Nanobody designs against a DUF2442 domain-containing protein

The target was a DUF2442 domain-containing protein from Bacteroidota: MGLIWITNAIYLEDYKIELAFNNNTKGVFDFENHLNQNIFLPLKDLEMFKKFKLNSWTVEWENGADFSPEFLLENLS

The starting nanobody, numbered sequentially along its chain, was: QLQLVESGGGLVQAGGSMRLSCAASRNIINHIMGWHRQAPGKQRELVAKIDSDGAAYADSVKGRFTISRDNTKNTVYLQMNSLKVEDTAVYYCAAADTSTGIHYWGQGTQVTVSS

Predicted structure:
């Protein structure tokens, strides 16, 4: 498998973001149950959660939190 | 908490070779290991990764760079051959925990390629 990165990220509702990947996979990831660890805890605030940005490989937030694109791809709902 | 420390960077002439190392504070068997780089004025970019299925590379480094890992030493390497001025960047080691998706980052090591 080659390199995996996110090509597009669109906020839908609550903690759900639609993600598109460079391998042409597209799906919705629900972050609600993945925010229970240290750096992710501030993202439970929806105002902060909605401020995600797409960098050249994955989604990241203002506090430096990010998720690996491989993990997000494997766990799309 | 996983800590990553890069070493091996420095100054090298174009066409030369350099090997970067990344020491992890605990075992990395269940991690996807990778190297990213950030050139001056540019966004950080993914260069290479290695997991249980093998290695993958950005097009700009294919055939010149080789990522490898030694799980018994908790160490990841990046062998860089045929270096070009455009390879000049801070190189960061990264680990992604496959069960949680958490990224861990090193502090970076500077690689400068002079013509």
């Amino acid at each position: 498998m080659g390199l995996i990165w996110i090509t597009n990220a669109i906020y839908l509702e609550d903690y759900k973001i639609e993600l598109a990947f460079n391998n042409n996979t597209k799906g919705v990831f629900d972050f609600e149950n993945h925010l229970n660890q240290n750096i992710f805890l501030p993202l439970k605030d929806l105002e902060m959660f909605k401020k995600f940005k797409l960098n050249s490989w994955t989604v990241e937030w203002e506090n430096g939190a990010d998720f690996s694109p491989e993990f997000l791809l494997e766990n799309l709902s | 908490q996983l800590q990553l420390v890069e070493s091996g960077g420095g100054l090298v002439q174009a066409g030369g070779s350099m090997r970067l190392s990344c020491a992890a504070s605990r075992n990395i068997i269940n991690h996807i290991m990778g190297w990213h780089r950030q050139a001056p004025g540019k966004q950080r970019e993914l260069v290479a990764k290695i997991d249980s299925d093998g290695a993958a590379y950005a097009d700009s480094v294919k055939g010149r760079f080789t990522i490898s890992r030694d799980n018994t030493k908790n160490t990841v390497y990046l062998q860089m051959n045929s270096l070009k001025v455009e390879d000049t960047a801070v190189y960061y080691c990264a680990a992604a925990d496959t069960s949680t998706g958490i990224h861990y980052w090193g502090q970076g090591t500077q690689v400068t390629v002079s013509s």

All structures and effects on binding described here were computed, and none was measured.

Design 1 made the changes D51T+A56G+T100L in the nanobody. In CDR2, D51 had no lasting contact with the target and A56 lay against target G2 and L3, while T100 in CDR3 grazed target Q37, F67 and F71. The design ranked higher than the start and became the running best. T51 still had no steady partner, G56 only brushed target M1 and L3, and L100 rested on target Q37. These contacts did not show which change was responsible.

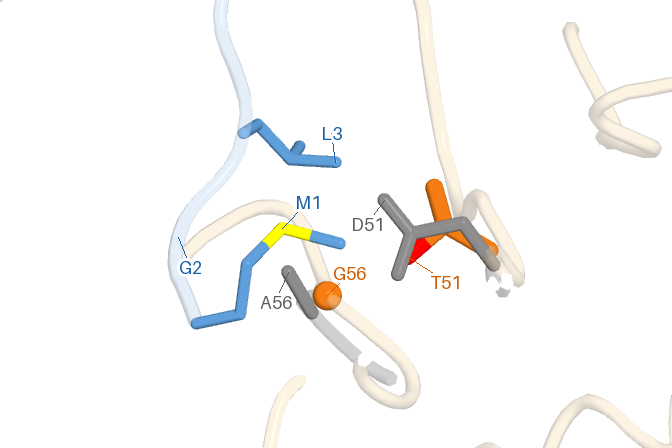
A56G and D51T near target M1, G2 and L3, with old side chains in gray, new ones in orange and target residues in blue. Only one of the repeated predictions is pictured each time, with dashes for its possible hydrogen bonds; the text follows the consensus of the predictions, so the two can differ.

Design 2 tried G101H in CDR3, where the glycine formed a backbone-to-backbone hydrogen bond with target S68. The modelled interaction got much weaker, and the change was dropped. The nanobody could no longer be placed reliably on the target. A bond between two backbones brings the chains close together, probably leaving too little room for a histidine ring.

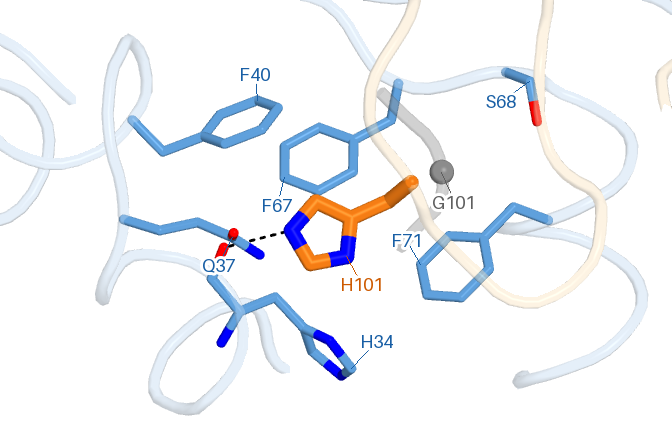
G101H among target H34, Q37, F40, F67, S68 and F71.

Design 3 introduced I32Y+H103L. I32 in CDR1 had leaned on target E70, and H103 in CDR3 had sat against target D66 and S68, with a hydrogen bond to D66. This pair ranked higher and was carried forward. Y32 kept the E70 contact and added a hydrogen bond to target E74, while L103 lay along target D66, F67 and S68. Nanobody W105 gained a hydrogen bond to D66, and nanobody K49 lost touch with target L3. Leucine may have fitted this loop better, though this design alone could not separate the two changes.

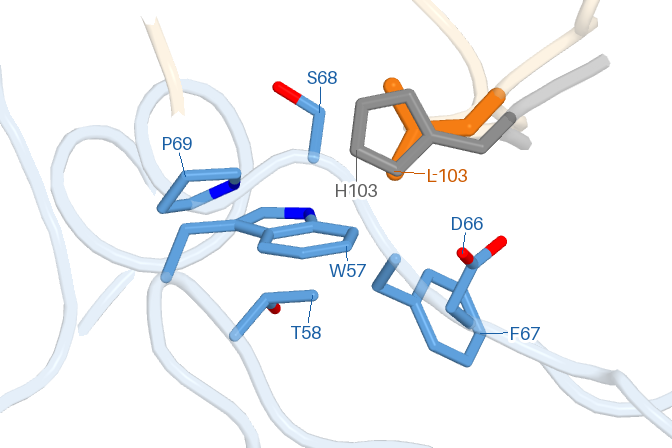
H103L beside target W57, T58, D66, F67, S68 and P69.

In design 4, L103R replaced the leucine lying along target D66, F67 and S68. It ranked far lower than the running best, so leucine stayed. No dependable binding arrangement emerged. Although the acidic D66 was nearby, a long, charged side chain probably suited this partly aromatic surface poorly.

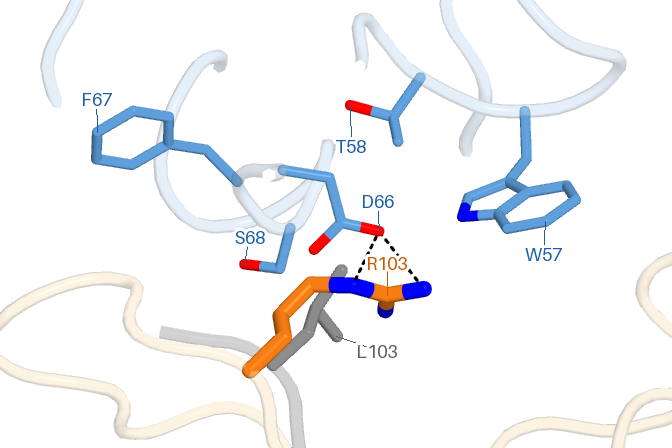
L103R with target W57, T58, D66, F67 and S68.

Design 5 made the reversion Y32I, removing the tyrosine that touched target E70 and hydrogen-bonded to target E74. The modelled interaction got stronger, making this the running best. I32 still met E70, and nanobody K49 regained its contact with target L3. The bond to E74 was apparently worth less than the fit of a compact side chain. This design differed from design 1 only by H103L, so the leucine could now be credited with a gain of its own.

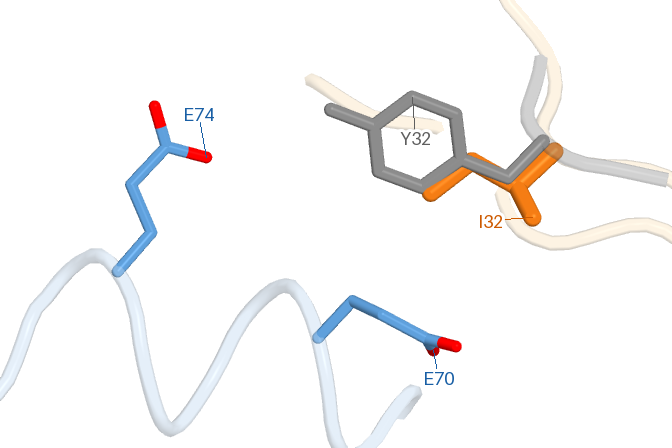
Y32I next to target E70 and E74.

Design 6, L100T, restored the starting threonine where leucine had rested on target Q37. It ranked higher and took over as the running best, carrying D51T+A56G+H103L. T100 made only glancing contact with target Q37, F67 and F71. Elsewhere, nanobody L46 gained a contact with target W57 and nanobody I102 lost one with Q37. A small polar residue seemed to suit this lightly engaged position, which suggested that the gain in design 1 had come from one or both CDR2 changes.

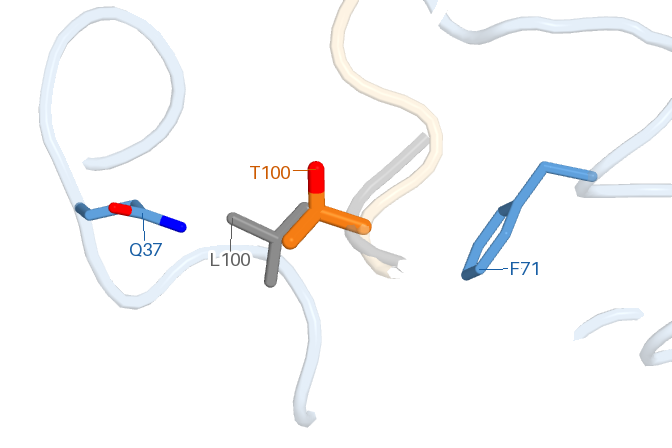
L100T near target Q37 and F71.

Design 7 combined A96H+G101V+L103Y in CDR3. A96 had skimmed target S68, G101 had bonded to its backbone, and L103 by now lay against target W57 as well as D66, F67 and S68. The combination ranked far lower and was set aside. With no trustworthy model of the complex, the new contacts were unknown. All three residues had grown, so crowding around S68 was plausible, but no single change could be blamed.

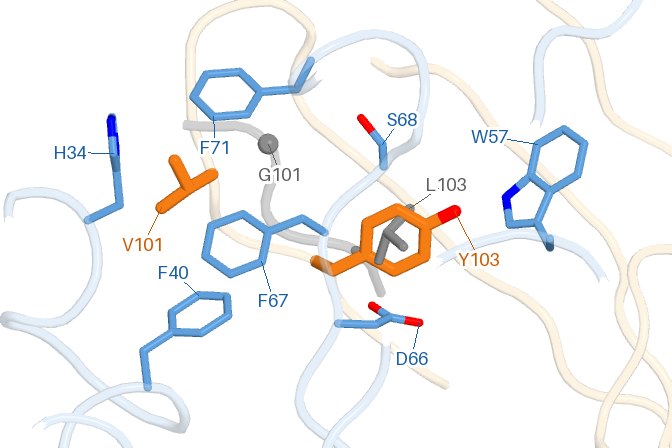
L103Y and G101V with target H34, F40, W57, D66, F67, S68 and F71.

Design 8 carried T51V+T100L+L103K. T51 had no steady partner, T100 grazed target Q37, F67 and F71, and L103 covered target W57 and the loop from D66 to S68. The modelled interaction became far weaker, and none of the changes was kept. The nanobody's placement was uncertain. Charge at 103 was a likely cause, given the arginine result, although the other changes may have contributed.

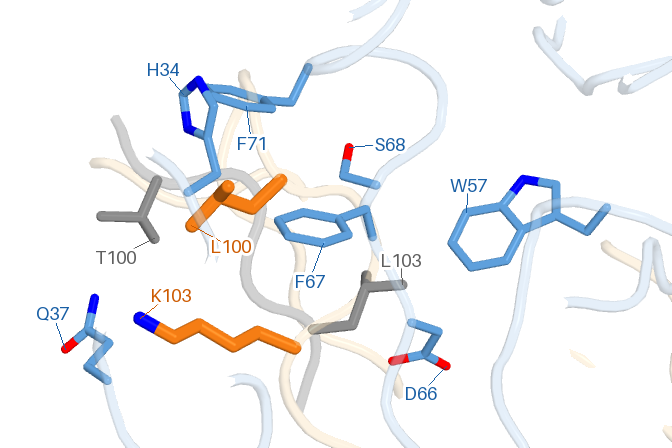
L103K and T100L, overlaid on the earlier design's pose, with target H34, Q37, W57, D66, F67, S68 and F71.

In design 9, D53Y+G101L replaced a CDR2 aspartate that touched target M1 and the glycine bonded to target S68. The result ranked far below the running best, which stood. No convincing complex was predicted. Leucine at 101 may have held the two backbones apart, but its effect could not be separated from that of D53Y.

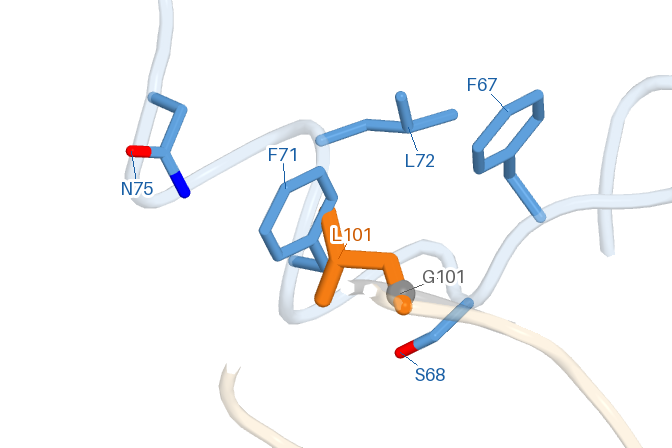
G101L, overlaid on the earlier design's pose, with target F67, S68, F71, L72 and N75.

Design 10 made the single change G101S, adding a small side chain at the backbone bond to target S68. It ranked far lower, and glycine was retained. Even serine left the nanobody without a reliable position on the target. This suggested that the site had no room for a side chain, or that CDR3 needed a backbone shape that only glycine adopts easily.

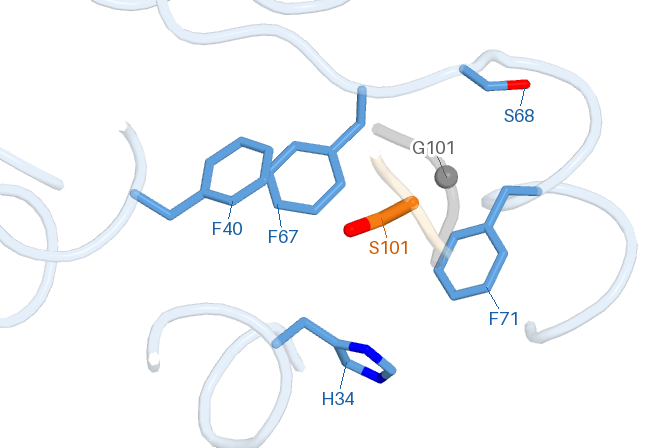
G101S among target H34, F40, F67, S68 and F71.

Design 11 tried K49M+S99W+G101Y. K49 had touched target L3 and formed a salt bridge with target E70, S99 had brushed target F71, and G101 had held the bond to target S68. The modelled interaction weakened greatly, and the set was discarded. Its contacts could not be assigned with confidence. Losing glycine may have been enough, though methionine also removed the charge needed for the salt bridge and tryptophan added bulk.

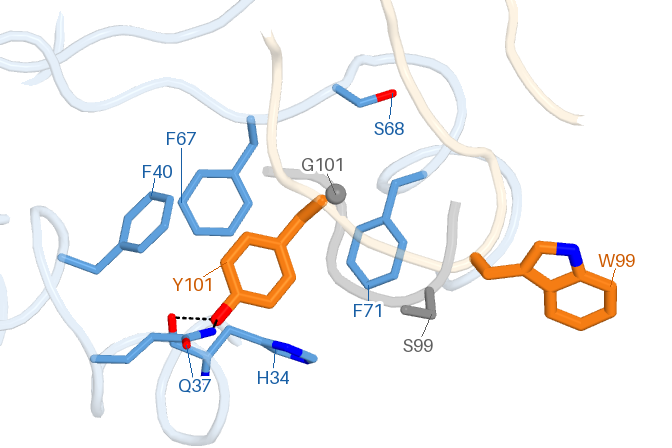
G101Y and S99W with target H34, Q37, F40, F67, S68 and F71.

Design 12 tested D53F alone, at the aspartate that lay against target M1. It ranked far lower and was not kept. F53 made no lasting contact with the target. The change probably traded the M1 contact for an exposed hydrophobic ring, although that hardly explained the size of the drop.

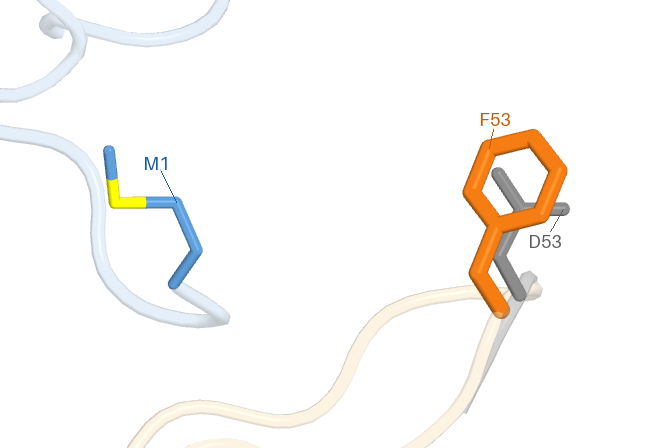
D53F beside target M1.

Design 13 made the change T100N, where threonine lightly touched target Q37, F67 and F71. The ranking was essentially unchanged, and the running best kept T100. Asparagine grazed the same residues, and nanobody K49 picked up a contact with target M1. The two small, neutral, polar side chains appeared interchangeable here.

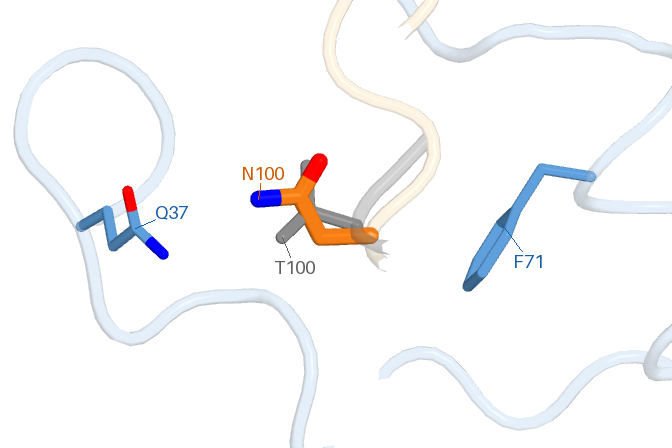
T100N near target Q37 and F71.

Design 14 put T100R at the same spot on the edge of target Q37, F67 and F71. The modelled interaction got much weaker, so threonine remained. Arginine made the same faint contacts. Nanobody K49 gained packing against target E70 and nanobody I102 against Q37, while nanobody L46 lost target W57. The added length or charge may have shifted how the nanobody sat, since the contacts at 100 itself offered no explanation.

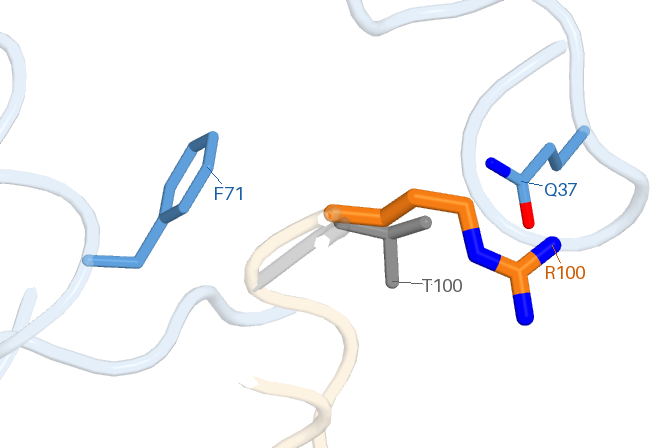
T100R near target Q37 and F71.

Design 15 isolated L103K, at the leucine covering target W57, D66, F67 and S68. It ranked far lower, leaving the running best as it was. As with arginine, no reliable complex was found, which supported the idea that this patch favored a nonpolar side chain over a positive one. This change alone could have accounted for the drop in design 8.

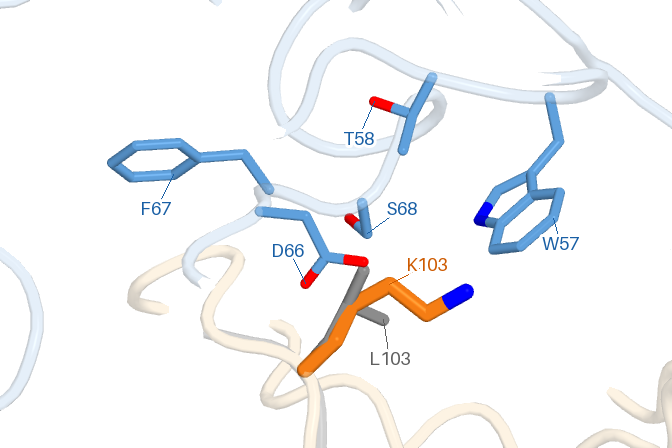
L103K with target W57, T58, D66, F67 and S68.

Design 16 combined I32L+G56I+G101V. I32 had leaned on target E70, G56 had brushed target M1 and L3, and G101 had bonded to target S68. The modelled interaction got far weaker, and the changes were dropped. The binding arrangement was unresolved. Valine at 101 was the likeliest cause, given the other replacements there, so little could be learned about I32L or G56I.

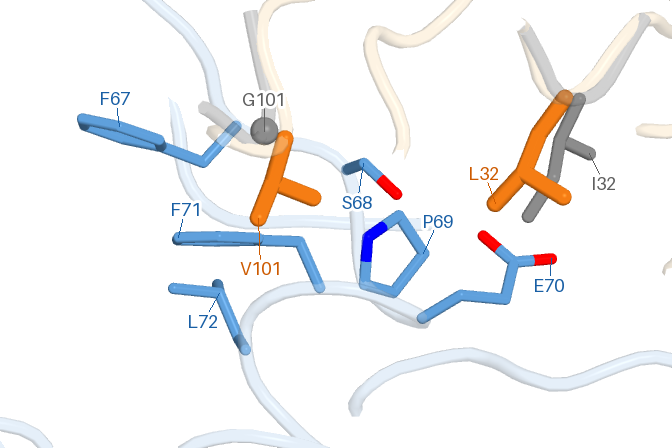
G101V and I32L, overlaid on the earlier design's pose, with target F67, S68, P69, E70, F71 and L72.

In design 17, I32R replaced the isoleucine resting on target E70. It ranked far lower and was not adopted. R32 kept the E70 contact and formed a salt bridge with target E74, while nanobody L46 lost its contact with target W57. As with tyrosine, reaching E74 came with a lost contact elsewhere, suggesting that a larger residue here disturbed the wider fit.

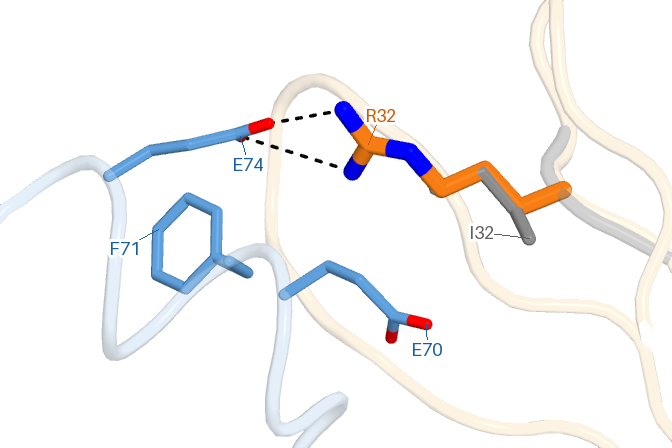
I32R next to target E70, F71 and E74.

The best overall was design 6, which carried D51T+A56G+H103L and ranked far higher than the start, with a confidently predicted interface: QLQLVESGGGLVQAGGSMRLSCAASRNIINHIMGWHRQAPGKQRELVAKITSDGAGYADSVKGRFTISRDNTKNTVYLQMNSLKVEDTAVYYCAAADTSTGILYWGQGTQVTVSS

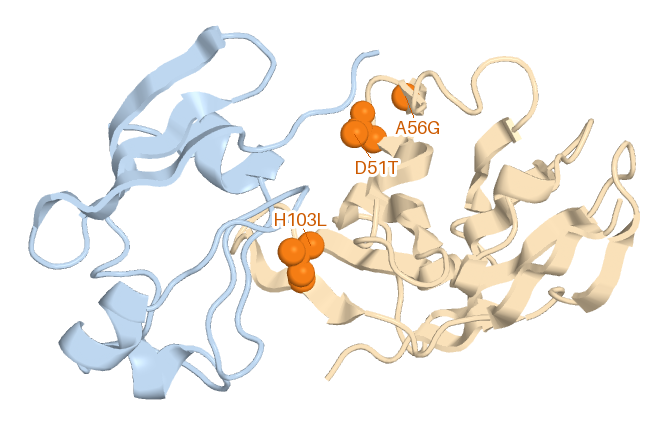
The whole final complex, with the target in pale blue, the nanobody in pale orange and the side chains that differ from the start as orange spheres.

The predictions favored a binder whose CDR3 lay close against the target loop from D66 to S68. That meant glycine at 101 for the backbone bond to S68 and leucine at 103 across this loop and target W57, with I102 against target F40. Untested framework residues also carried the interface: H36, L46 and W105 gathered around target W57, W105 bonded to target D66, and R44 made a backbone hydrogen bond with target S56. Nanobody K49 touched target L3 and paired with target E70, but was never changed alone.

Around that core, the predictions favored a compact isoleucine at binder position 32, aspartate over phenylalanine at 53, and a small neutral polar residue at 100. T51 and G56 were supported only as a pair. The changes to avoid were any side chain at 101, a positive charge at 32, 100 or 103, and larger residues at 32 that reached for target E74.